Mutating a minibinder against Pedobacter L-rhamnose mutarotase

The target is L-rhamnose mutarotase from Pedobacter, with the sequence: MERLAFKMTLLPGCAVAYKKRHEQIWPEISSLLKKTGVTDYSIYLDGQTDTLFATMKIADRRMLDALAGEKVMRQWWVYMSDIVLSNADGVPVLTDLTELFHLP

The starting minibinder is: RVKLLGEEVKEKKDYRVKLRIYKFEDYYLLIIIYVPKDDPNYDDDYYRDAKVERKEFKSLEELEKEAEEVLNQ

This is the structural model for those sequences.
Amino acid sequence: MERLAFKMTLLPGCAVAYKKRHEQIWPEISSLLKKTGVTDYSIYLDGQTDTLFATMKIADRRMLDALAGEKVMRQWWVYMSDIVLSNADGVPVLTDLTELFHLP
Amino acid sequence: RVKLLGEEVKEKKDYRVKLRIYKFEDYYLLIIIYVPKDDPNYDDDYYRDAKVERKEFKSLEELEKEAEEVLNQ
């Protein structure tokens, strides 16, 4: 079981939309994340910098690479790409974060 | 840091085109959103079947030229 953290950039003025879209997450996406072994997935916003911070647990980080091959996952990324800073193919720009401390 | 400079919307025969223009520190970002009129969320801000294009420009003038071409096509 691996703990992961990463950050993304929310485009200005989009916090309400970002939250609402996740509250209405497509059932196919939530099912896919669960099937991939993602648990404890939380996303936080620093409203002063528009930085999104995400944390999750996953059995094997390499399973995240398999998500990129899933059609519905790519559709979700494109759907979100009007409010999240994304690469040309619609995948969000992610920066991995280094874990410095964990208290179990 | 990132600043929204403007938005434009144009209705076409089969889709709506939305443009958003952002200013970053070193470049400008043009986001082009094509929302099909048969999308069940067409009238909402939550359009599941939209196609999104992103283009970066060093100058606002170049971005504005591309935006005008998209709106007129």

All structures and binding outcomes here are computed predictions, and none has been checked by experiment.

The first candidate changes the binder's Leu4 to Met, Asp45 to Ala and Arg48 to Gln. On the target, Leu4 grazes Pro12, Asp45 makes a backbone hydrogen bond to Arg21, and Arg48 lies against Trp26 and forms a salt bridge with Glu28. Introducing these mutations is predicted to lower binding, so the starting design remains the incumbent. No reliable pose emerges. Gln cannot keep the salt bridge, which may matter, but the blame cannot be pinned on any one mutation.

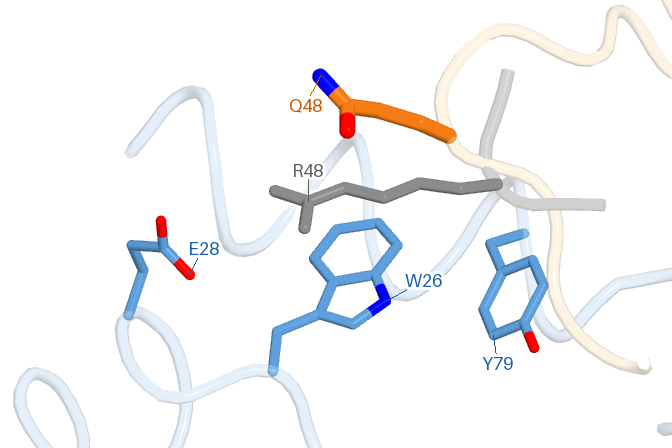
Arg48 to Gln near the target's Trp26, Glu28 and Tyr79, with the old side chain gray, the new one orange and target residues blue. These views use one predicted model apiece and draw its polar contacts as dashes; some don't hold up in repeat predictions, and the text doesn't count them.

Next comes Tyr46 to Val, in a binder loop where the ring rests on the target's helical residues Ala17, Lys20 and Arg21. Edited this way, the binder is expected to bind more strongly, and it becomes the incumbent. Val46 keeps Lys20 and Arg21 and adds Gln24, while the binder's Asp45 now reaches Ala17. A compact nonpolar group probably fits the aliphatic stems of these side chains better than a bulky ring.

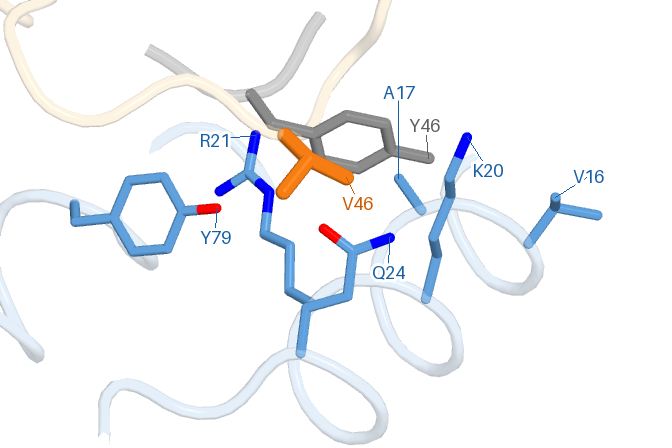
Tyr46 to Val among the target's Ala17, Lys20, Arg21, Gln24 and Tyr79.

Ile31 to Tyr, Ile33 to Phe and Asp45 to Ser are tried together. Both isoleucines sit on the binder's third strand against the target's Asp82, while Asp45 touches Ala17 and Arg21. Compared with the incumbent, this candidate shows a large loss of predicted affinity and is dropped. It cannot be placed on the target with confidence. The rings may crowd Asp82, though their effect cannot be separated from that of the serine.

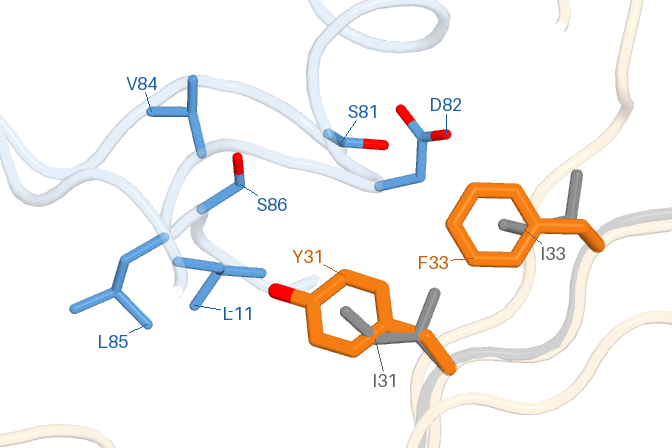
Ile31 to Tyr and Ile33 to Phe, laid onto the earlier pose, near the target's Leu11, Ser81, Asp82 and Leu85.

On the binder's fourth strand, Val52 also leans on the target's Asp82, and the mutation here is Val52 to Ile. Modelled binding moves upward, and the mutation is kept. Ile52 still touches Asp82 and now reaches Tyr79. Its extra carbon likely fills space beside that ring while preserving the beta branching that suits a strand.

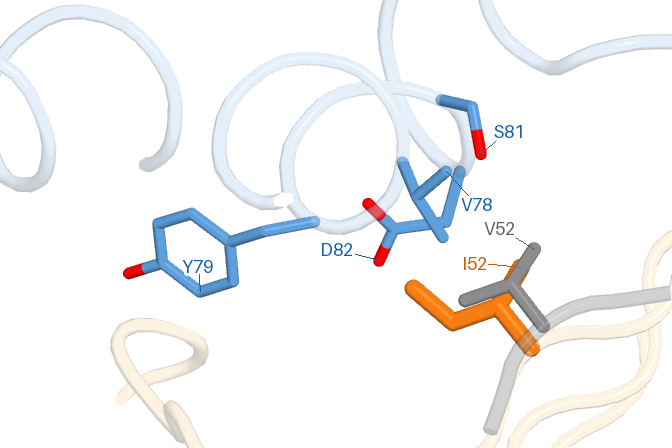
Val52 to Ile beside the target's Val78, Tyr79, Ser81 and Asp82.

Tyr22 to Trp alters a residue on the binder's second strand that covers the target's Leu11 and Pro12 and hydrogen bonds to the Pro12 backbone. With this mutation the predicted hold loosens sharply, and the incumbent stays. Trp covers the same residues but loses the hydrogen bond. Elsewhere, the binder's Arg54 loses its bond to the Asn87 backbone, and its Tyr47 gains contacts with Tyr79. Tyrosine's particular pairing of ring and hydroxyl seems to matter more than aromatic area.

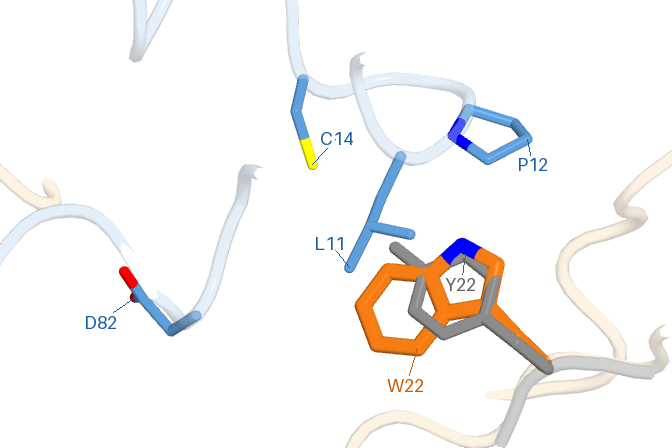
Tyr22 to Trp with the target's Leu11, Pro12, Cys14 and Asp82.

The binder's Val2, in a loop at its N terminus, also rests on the target's Pro12. Introduced here, Val2 to Ile improves the computed affinity and is carried forward. Ile2 has the same partner, so no new contact explains the gain. The longer side chain may simply cover the proline ring more fully.

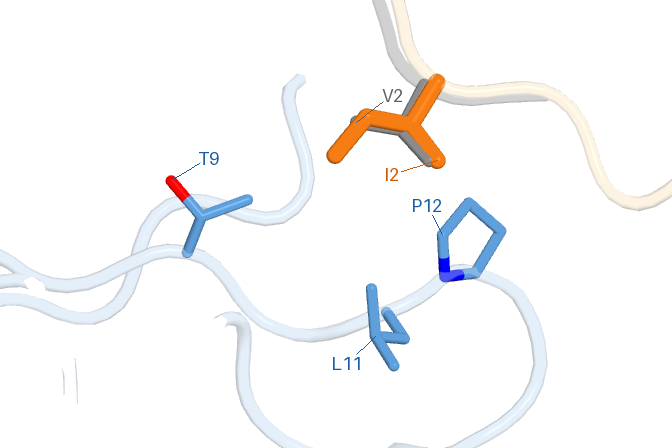
Val2 to Ile near the target's Thr9, Leu11 and Pro12.

Tyr27 to Trp enlarges a binder loop residue that only brushes the target's Leu85. Introducing it leaves predicted binding about intact, and it is not adopted. Trp27 is just as marginal a contact, and although the binder's Leu29 and Ile31 now touch Leu11, no clear benefit follows. The position is probably too peripheral for a larger ring to help.

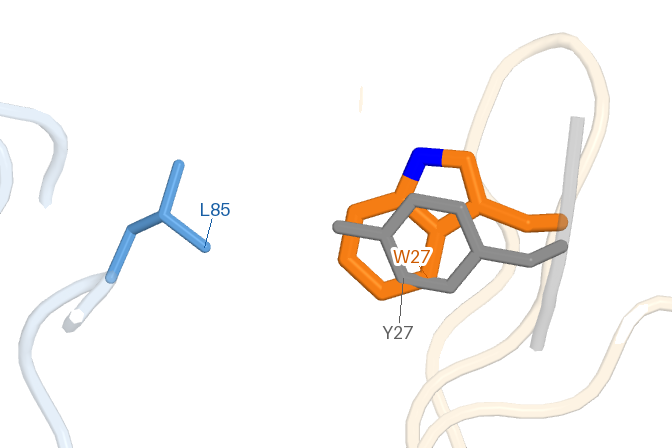
Tyr27 to Trp beside the target's Leu85.

Val46 to Asp returns to the binder's loop, where the incumbent's valine lies against the target's Lys20 and Gln24 and makes a backbone hydrogen bond to Tyr79. So edited, the binder is predicted to bind much less strongly, and the valine stays. Asp46 hydrogen bonds to Tyr79 but gives up the packing, and Asp45 loses Ala17. No salt bridge forms at position 46, despite the nearby Lys20 and Arg21. Together with the tyrosine result, this suggests a site for something both small and nonpolar.

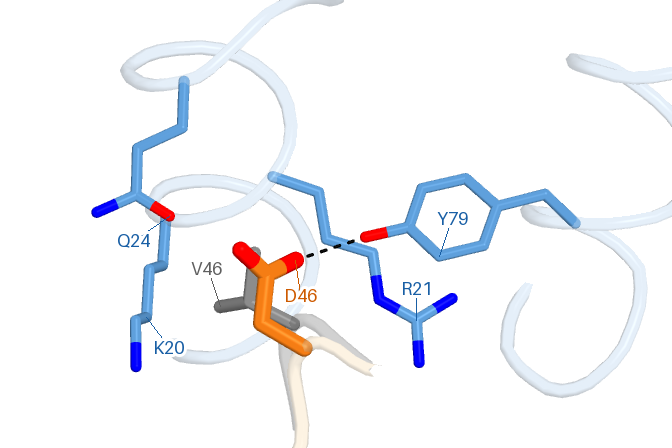
Val46 to Asp among the target's Lys20, Arg21, Gln24 and Tyr79.

Another candidate combines Ile33 to Val, Asp49 to Asn and Ser59 to Thr. Ile33 touches the target's Asp82, while the other two lie in binder loops with no lasting target contact. Against the incumbent, the candidate gains predicted affinity, and all three mutations are kept. Val33 still touches Asp82, Asn49 and Thr59 remain off the interface, and the binder's Tyr47 settles against Tyr79. Less bulk by Asp82 or the removal of a negative charge could help, but neither is tested alone.

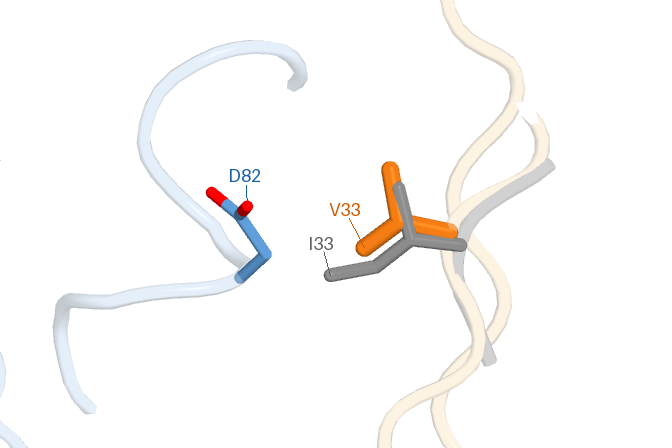
Ile33 to Val next to the target's Asp82.

Tyr42 to Phe removes a hydroxyl from a binder loop residue with no steady partner on the target. Modelled binding moves neither clearly up nor down, so the incumbent stands. Phe42 also stays clear of the target. The packing of Tyr47 on Tyr79 disappears, which suggests that this contact is not decisive by itself.

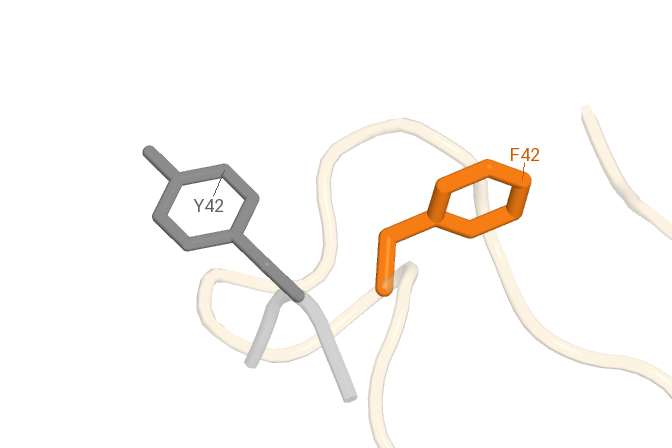
Tyr42 to Phe, with the old binder laid onto the new pose and no target residue close enough to draw.

Tyr22 to Pro replaces the binder's ring over the target's Leu11 and Pro12, along with its hydrogen bond. With this mutation the predicted grip is far looser, and Tyr22 is retained. Pro22 reaches only Leu11. As with Trp, the bond to Pro12 is gone, and proline, lacking a backbone NH, may also disturb the strand.

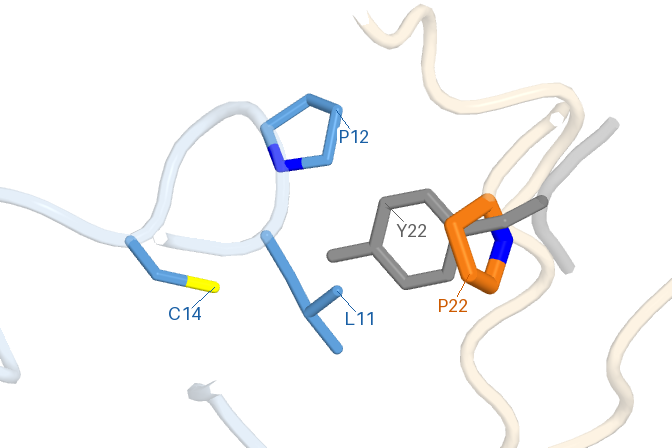
Tyr22 to Pro near the target's Leu11, Pro12 and Cys14.

The binder's Asn41 sits in a loop, just skimming the target's Gln24. Asn41 to Gly gives a computed affinity that is essentially conserved, and the incumbent is unchanged. Gly41 has no persistent contact, so the original touch probably contributes little.

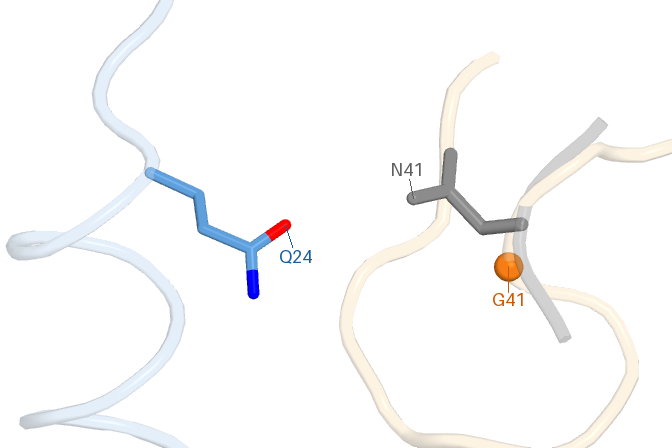
Asn41 to Gly near the target's Gln24.

Asp26 to Asn neutralizes a binder loop residue that makes no consistent contact with the target. Introducing it is predicted to leave binding much as it is, and it is set aside. Asn26 finds no partner either, and Tyr47 again comes off Tyr79 at no evident cost. The charge here appears to matter little.

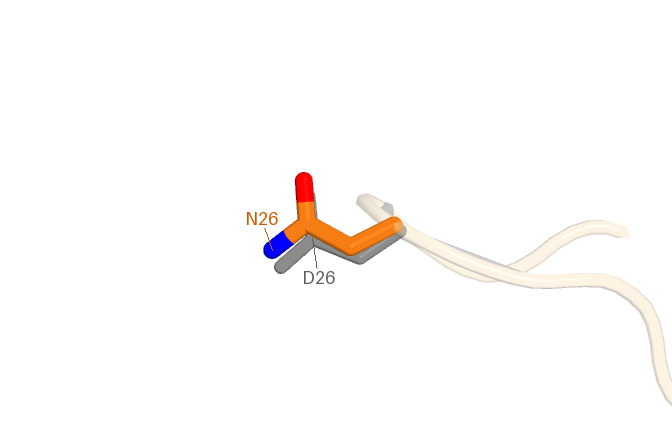
Asp26 to Asn, with no target residue close enough to draw.

Ile31 to Val shortens one of the binder's strand residues against the target's Asp82. With this edit the binder is expected to bind about as strongly, so Ile31 stays. Val31 preserves the contact, suggesting that either branched aliphatic side chain is enough.

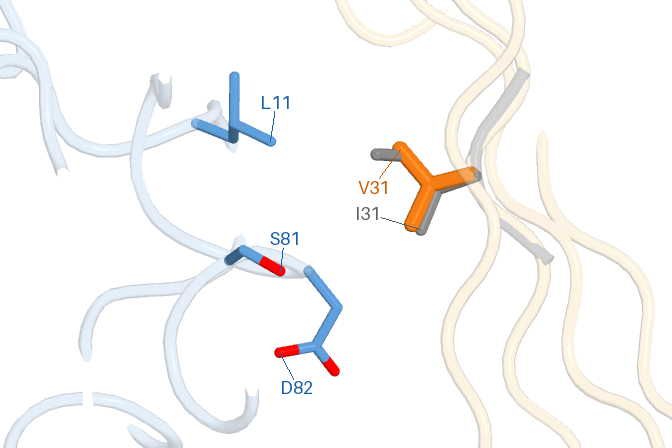
Ile31 to Val with the target's Leu11, Ser81 and Asp82.

Arg54 to Pro changes a residue on the binder's fourth strand that lies along the target's Ser81, hydrogen bonds to it, and also bonds to the backbone of Asn87 and Ala88. Relative to the incumbent, the candidate loses predicted affinity and is not kept. Pro54 makes no stable contact. It has neither arginine's reach nor its hydrogen bond donors, which likely explains the loss, though strain in the strand may contribute.

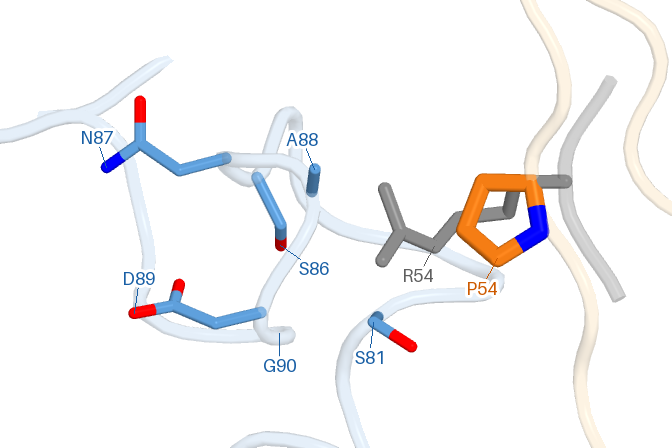
Arg54 to Pro beside the target's Ser81 and the loop from Ser86 to Gly90.

Tyr22 to Arg puts a flexible, charged side chain where the binder's tyrosine covers the target's Leu11 and Pro12 and bonds to the Pro12 backbone. Modelled binding moves steeply downward, and the incumbent stays. No trustworthy pose is found, so the new contacts are unknown. Arginine can donate hydrogen bonds, but it presumably suits this nonpolar patch poorly, and like Trp and Pro it lacks tyrosine's shape.

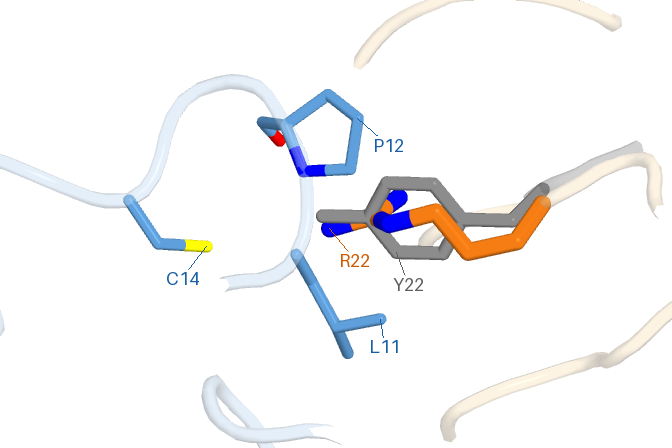
Tyr22 to Arg, laid onto the earlier pose, near the target's Leu11, Pro12 and Cys14.

The best design overall carries Val2 to Ile, Ile33 to Val, Tyr46 to Val, Asp49 to Asn, Val52 to Ile and Ser59 to Thr. Its predicted binding is far better than that of the start, and its interface is modelled with confidence.

Its sequence is: RIKLLGEEVKEKKDYRVKLRIYKFEDYYLLIIVYVPKDDPNYDDDVYRNAKIERKEFKTLEELEKEAEEVLNQ

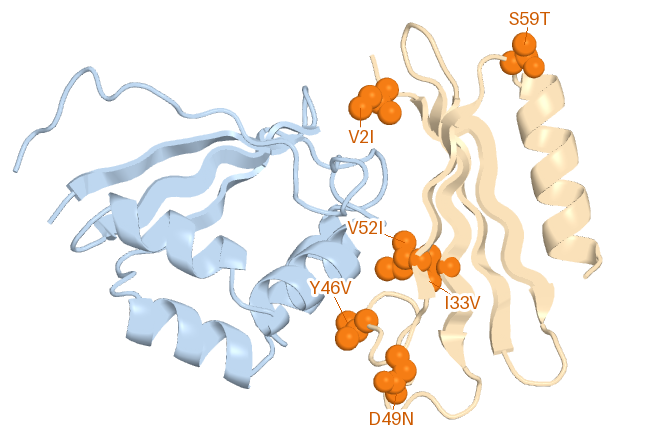
The final complex, with the target pale blue, the binder pale orange and side chains that differ from the start as orange spheres.

The predictions favor covering the target's Leu11 and Pro12 with Ile at binder position 2 and Tyr at 22, whose ring and hydrogen bond are not matched by Trp, Pro or Arg. Around the target's Asp82 they favor branched aliphatic residues: Ile or Val at 31, Val at 33 (tested only with other mutations), and Ile at 52 to reach Tyr79. Rings at 31 and 33 look risky, though they too are tried only in combination. Beside the target's Lys20, Arg21 and Gln24, position 46 does best with a compact nonpolar side chain, less well with Tyr and poorly with Asp.

Among the polar contacts, the predictions favor keeping the binder's Arg54 for Ser81 and the backbone of Asn87 and Ala88, and avoiding proline on the strands at 22 and 54. The final model also has the binder's Asp43 and Asp45 pairing with Lys20, Arg20 bonding to the Asp82 backbone, Phe24 on Leu85, Tyr47 on Arg21 and Tyr79, and Arg48 on Trp26, although none of these is tested alone. The substitutions tried at binder positions 26, 27, 41 and 42, at or beyond the edge of the interface, make little predicted difference.